Nanobody variants against a bacterial DUF86 domain-containing protein

Target sequence: MPRDWRIRRSDIIEACERAMGYVKDVDFTAFQADAMRQDAVVRCIEIIGEAARHMPEDARALFPDVSWEDVVGMRNLLAHEYFGVDLTIVWTTVQEDLPALARSLREK

Starting nanobody: QVQLVESGGGLVRTGGSLRLSCAASGSISRMSIFKWYRQAPGLQREWIATIGSRSKGVYASSVEGRFTGSRENEETVYLYLNNLEPEDTAVYYCEVLDWSSGEAYWGQGTQVTVSS

Modelled complex:
Amino acid sequence: MPRDWRIRRSDIIEACERAMGYVKDVDFTAFQADAMRQDAVVRCIEIIGEAARHMPEDARALFPDVSWEDVVGMRNLLAHEYFGVDLTIVWTTVQEDLPALARSLREK
Amino acid sequence: QVQLVESGGGLVRTGGSLRLSCAASGSISRMSIFKWYRQAPGLQREWIATIGSRSKGVYASSVEGRFTGSRENEETVYLYLNNLEPEDTAVYYCEVLDWSSGEAYWGQGTQVTVSS
């Protein structure tokens, strides 16, 4: 079972791309109305944060444009919601942060 | 310890414009997300905008097309208020959600008053 950082990197990229795909051609109003899509995107964010948490420091140094503490912390915002997830946060993350993260990880 | 300070409020006439700013003092993460709210007298606080790290935003329908947010840097976000109407009179607040700590921080608010 490979445990090297390239598997973690691949997991992050794939989860980013799945989340982006889930909201392709979807506006925020439609996203707000679709609990299944919301859950799928949230799960991708959890996967990203968990995979990032296991990236070793020497591998993280290869990607200086990535704020690893923020990527690891991405799931923490989801854990603070007792009456539901803040969908404006989830939406903004998928629209802005996930494309940038996937791009940074692919360029190395 | 993060403190937020809103500024840029004031009195303007109907149709006028203002730029509000929200500045964080202290250390916050680069991917932190800023939110804008407003509270008119006698009403509950209303979410109006969420501004991400790359200045894309999502807006409440009540302000979409008139208000635009932008992220100046990791610590500062602006909200441009255009075509202001008396119904926009409120105290405007910002909130930052710091991803690395999981903490939310709020400012004290800045008053916007729109006269006829």

The site is a mostly helical surface of the target, where acidic Asp70, Asp86, Glu96 and Asp97 accompany nonpolar Phe28, Met74, Leu77 and Ile89. The nanobody meets it with all three CDR loops and framework residue Trp47. Numbering is sequential along each chain, without an antibody scheme. All structures and outcomes here are computed rather than measured. Each variant is compared with the parent sequence, the best design up to that point.

What does R30K/S53G do?

Prediction: The pair is expected to reduce affinity. In CDR1, Lys30 lacks the backbone hydrogen bond that Arg30 makes to target Asp70. In CDR2, Gly53 keeps a backbone bond to target Glu96 but has no hydroxyl for Asp97. Either loss could matter, and the parent sequence stays.

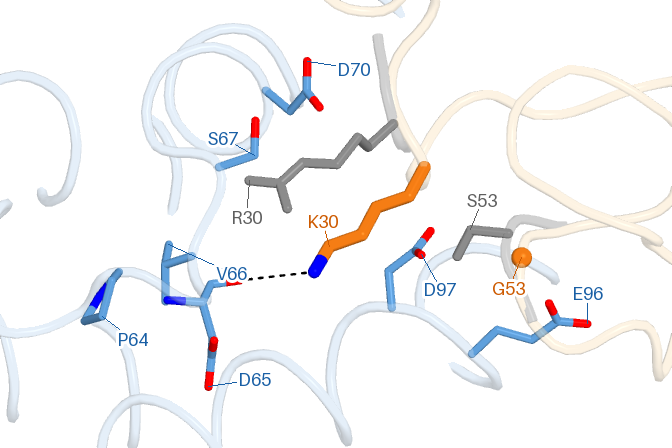
R30K/S53G near target Asp70, Glu96 and Asp97, with old side chains gray, new ones orange and target residues blue. Only one of the repeated predictions is pictured each time, with dashes for its possible hydrogen bonds; the discussion ignores those that don't recur across predictions.

How does V58M/G102A fare?

Prediction: It is predicted to weaken binding and is dropped. Met58 in CDR2 adds target Thr88 to valine's contacts with Phe28 and Trp91, while Ala102 in CDR3 settles against target Asp70's helix at Asn76. The added packing leaves the loss unexplained.

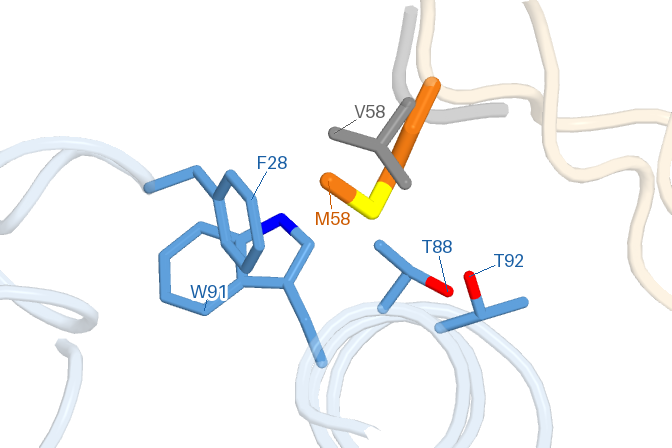
V58M beside target Phe28, Thr88 and Trp91.

What follows from I33V/R54Y?

Prediction: This is a predicted gain, and it becomes the parent sequence. Val33 in CDR1 keeps target Ile89 but leaves Thr92. Tyr54 in CDR2 preserves arginine's contacts with target Glu96 and also lies against Ala100. Binder Arg30 and Ser55 gain hydrogen bonds to target Asp65 and Glu96, respectively. A neutral ring may suit this spot near target Arg103, though neither edit is tested alone.

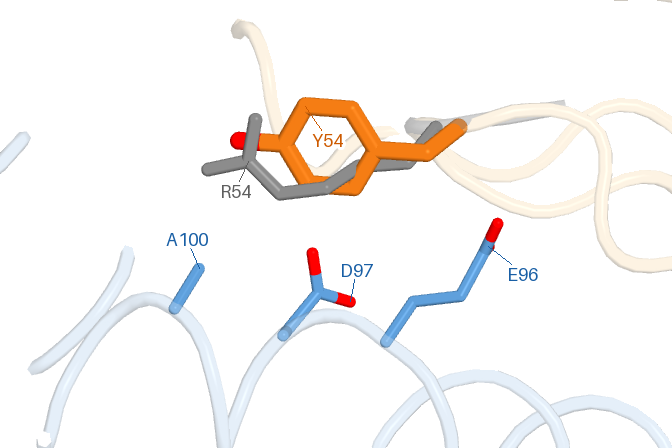
R54Y with target Glu96, Asp97 and Ala100.

What happens with S53G alone?

Prediction: The edit is predicted to destabilize the complex and is not kept. The hydrogen bond to target Asp97 disappears, as does the one from binder Ser55 to target Glu96. Serine's hydroxyl probably both engages the carboxylate and steadies the loop.

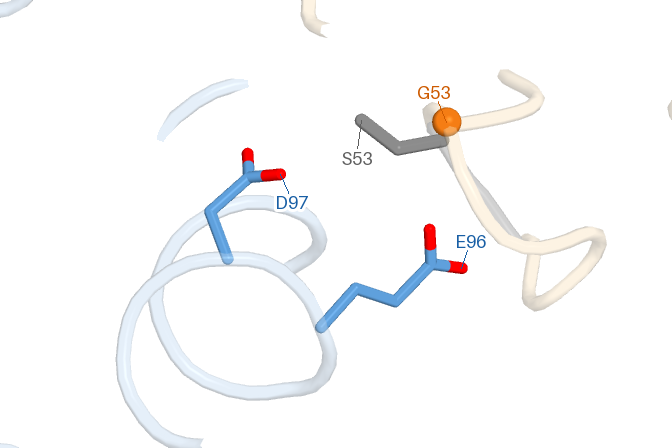
S53G beside target Glu96 and Asp97.

And with S53A/S100Y?

Prediction: This variant is expected to be a much weaker binder, so the parent sequence stands. Ala53 also forfeits the bond to target Asp97. In CDR3, where Ser100 only grazes the target, Tyr100 packs against its Glu69 and hydrogen bonds to Asp70, but binder Arg30 loses target Asp65. The missing Ser53 hydroxyl probably contributes, and the bulky ring may too.

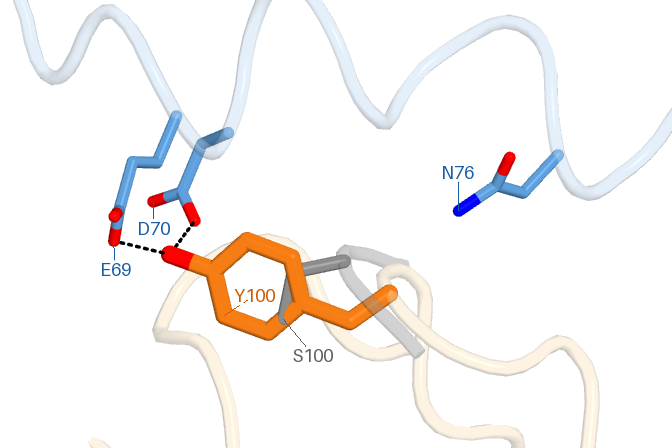
S100Y near target Glu69, Asp70 and Asn76.

Where does K35D/K56Y lead?

Prediction: It leads to a predicted loss and is set aside. Asp35 in CDR1 replaces a salt bridge to target Asp86 with neighboring negative charges. Tyr56 in CDR2 adds packing on target Trp91 and Thr92 and a hydrogen bond to Trp91. The charge reversal plausibly outweighs these additions.

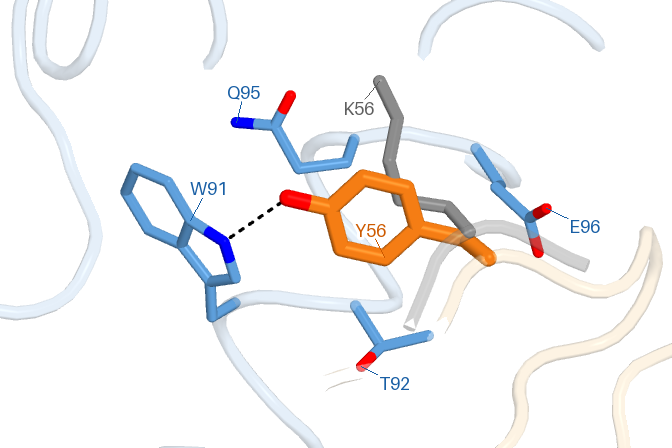
K56Y among target Trp91, Thr92, Gln95 and Glu96.

What is the effect of S29N/G52Q?

Prediction: Binding is predicted to weaken sharply, and the variant is discarded. No reliable bound arrangement emerges, so new contacts cannot be read. In the parent sequence, Ser29 of CDR1 hydrogen bonds to target Asp70, and Gly52 of CDR2 skims target Thr92 and Glu96. Glutamine may not fit there, though Asn29 could share the blame.

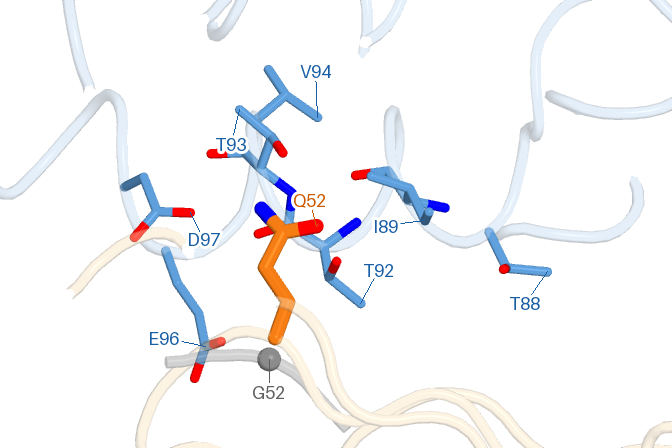
G52Q laid onto the parent sequence's pose, near target Thr92, Glu96 and Asp97.

How does the complex respond to R30E/G52P?

Prediction: The result is a large predicted loss, again with no trustworthy placement, and neither edit is kept. Glu30 would bring negative charge where arginine bonds with target Asp65 and Asp70. Proline would restrict the backbone at binder position 52. Either could be disruptive.

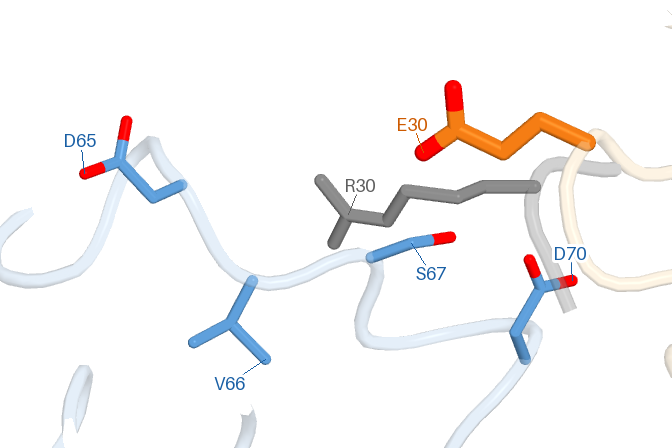
R30E near target Asp65 and Asp70.

What about G52R by itself?

Prediction: It is expected to reduce affinity greatly and is dropped. This edit alone leaves the binding mode uncertain. Despite the acidic surroundings, there is probably too little room for arginine where glycine approaches target Thr92 and Glu96.

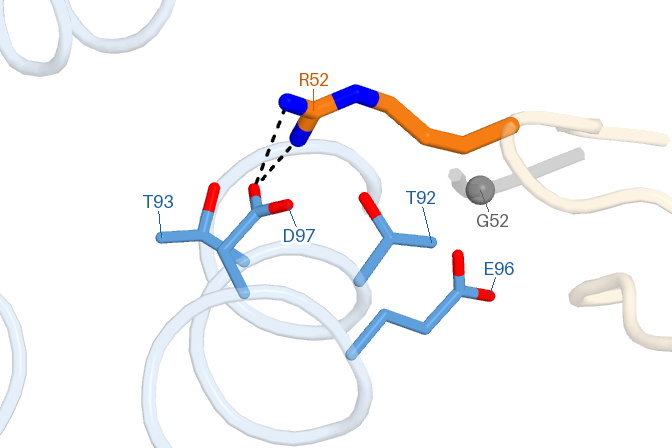
G52R beside target Thr92, Thr93, Glu96 and Asp97.

What does W99F change?

Prediction: This CDR3 edit is predicted to strengthen binding and joins the parent sequence. Phenylalanine retains tryptophan's packing on target Met74 and Leu77, gives up Ile89 and Thr93, and picks up Asp70. Binder Ser100 now rests on target Asp70 and forms a backbone hydrogen bond to it. The smaller ring may let the loop sit closer.

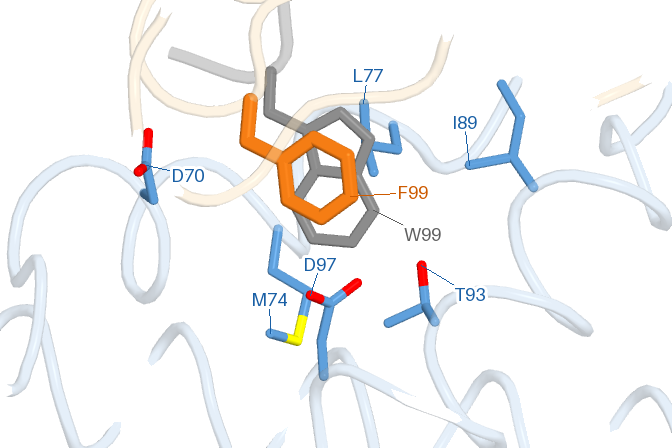
W99F among target Asp70, Met74, Leu77 and Ile89.

How does G52A/S100T compare?

Prediction: It is expected to be a weaker binder and is not adopted. Ala52 presses on target Thr92, while binder Lys56 loses target Gln95. Thr100 trades serine's packing and backbone bond at target Asp70 for a side-chain bond. Even a methyl may crowd position 52, but the two effects are not separated.

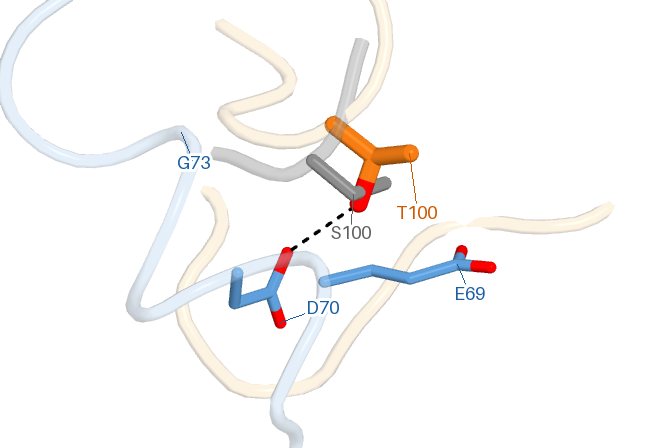
S100T near target Glu69, Asp70 and Gly73.

What comes of K56L/S100A?

Prediction: The pair is expected to enhance affinity and is carried forward. Leu56 keeps lysine's contacts with target Gln95 and Glu96 and adds Thr92, suggesting that nonpolar packing serves well here. Ala100 matches serine's contacts with target Glu69 and Asp70, so its hydroxyl appears dispensable. The credit cannot be assigned to one edit.

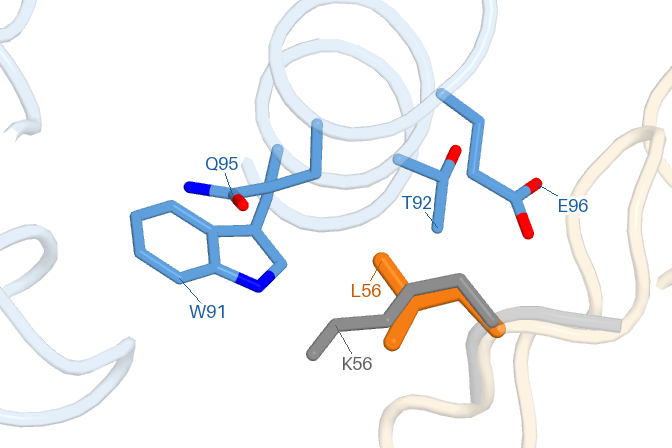
K56L with target Thr92, Gln95 and Glu96.

How does V58F/L97I turn out?

Prediction: It is predicted to destabilize the complex severely, leaving the parent sequence in place. Phe58 keeps target Phe28 but shifts from Thr88 to Trp91 and Thr92. Ile97 in CDR3 adds target Ile89 to leucine's contact with Leu77. The contacts offer no clear cause, although a larger ring or different branching could fit poorly.

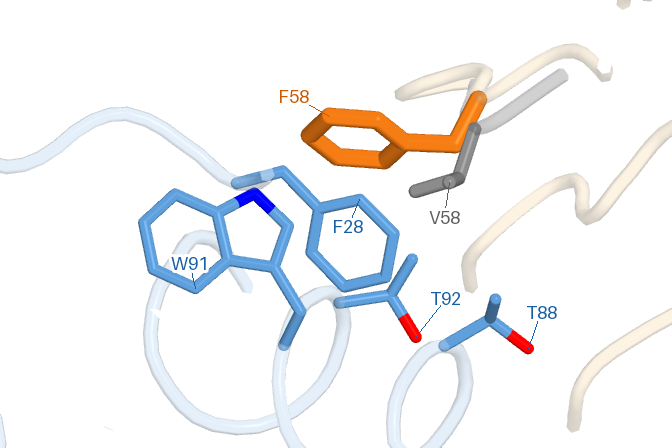
V58F among target Phe28, Thr88, Trp91 and Thr92.

What does S101T/E103K bring?

Prediction: Predicted binding is essentially unchanged, and the parent sequence stays. In CDR3, Thr101 merely brushes target Asn76, as serine does. Binder position 103 has no lasting target contact with either charge, which probably explains the tolerance.

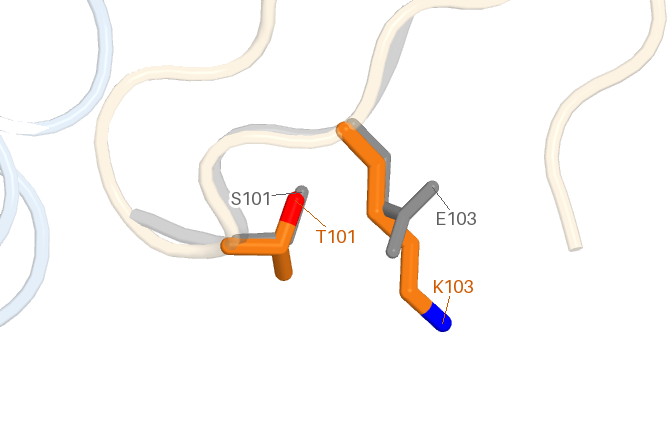
S101T/E103K, with no target residue close enough to be drawn.

What is the outcome of S55G/A100S?

Prediction: Expected affinity is about level, and the edits are not kept. Gly55 preserves the bond to target Glu96, which uses the backbone. Ser100 repeats alanine's contacts with target Glu69 and Asp70, so these small residues seem interchangeable.

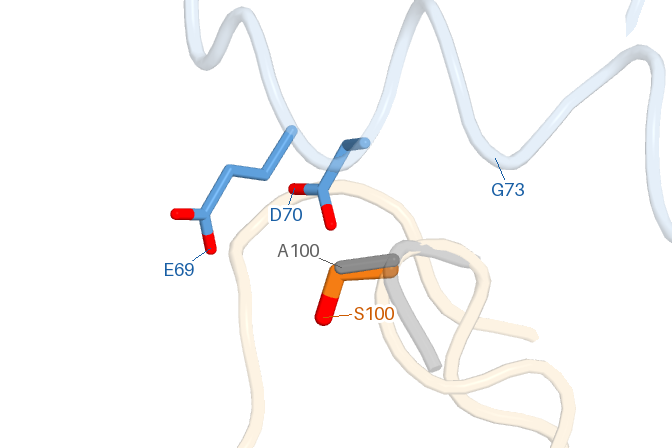
A100S near target Glu69, Asp70 and Gly73.

What does S101T do on its own?

Prediction: It makes no clear difference to predicted binding, so serine remains. The faint contact with target Asn76 lapses, suggesting that it contributes little.

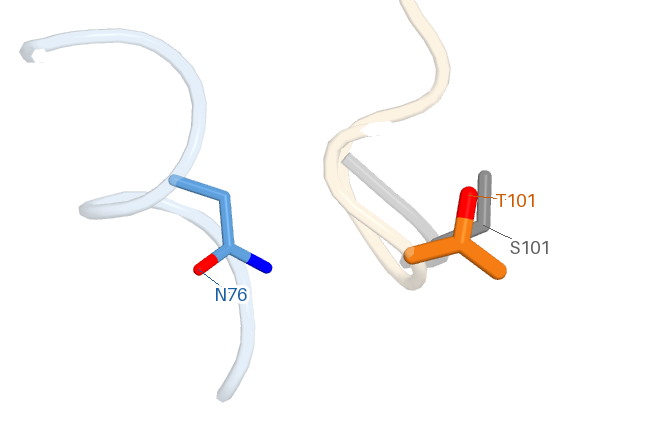
S101T near target Asn76.

What results from S53Y/Y54R?

Prediction: The pair is predicted to weaken binding and is dropped. Both residues keep their backbone bonds to target Glu96, but Tyr53 misses Asp97. Arg54 gives up target Ala100 and puts positive charge near target Arg103. Both changes plausibly hurt.

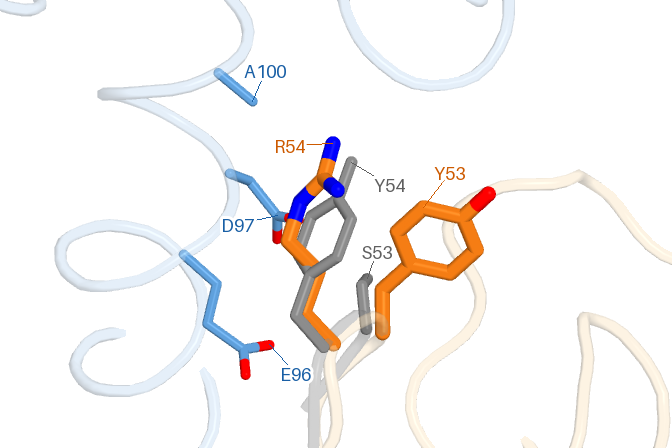
S53Y/Y54R beside target Glu96, Asp97 and Ala100.

The best design overall carries I33V/R54Y/K56L/W99F/S100A. It has a confidently modelled interface and is expected to be a much stronger binder than the starting nanobody.

Final nanobody: QVQLVESGGGLVRTGGSLRLSCAASGSISRMSVFKWYRQAPGLQREWIATIGSYSLGVYASSVEGRFTGSRENEETVYLYLNNLEPEDTAVYYCEVLDFASGEAYWGQGTQVTVSS

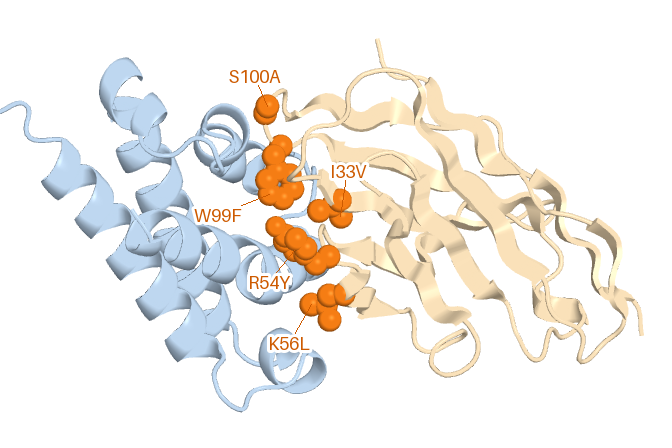
The whole final complex, with the target pale blue, the nanobody pale orange and changed side chains as orange spheres.

The predictions favor a binder that meets this target's acidic residues with well-placed hydrogen bonds. The CDR2 backbone from 53 to 56 holds target Glu96, and the Ser53 hydroxyl engages Asp97. Binder Ser29 and the backbones of Met31 and Ala100 bond to target Asp70, while binder Lys35 supplies a positive partner for target Asp86. Binder Trp47 and Thr50 cover target Thr88, though neither is varied.

Around these, the predictions favor moderate nonpolar packing: binder Phe99 on target Met74 and Leu77, Val33 on target Ile89, and Val58 on target Phe28. Tyrosine at binder position 54 and leucine at 56 are favored too, although these, like Val33, arrive in paired edits. Position 52 is best left as glycine and position 100 as alanine or serine, while 55, 101 and 103 tolerate the changes tried.

The predictions argue against adding a side chain at binder position 52 or replacing Ser53. On less direct evidence, they also disfavor acidic residues at 30 and 35 and larger side chains at 58 and 100. Extra contact alone does not bring a predicted gain.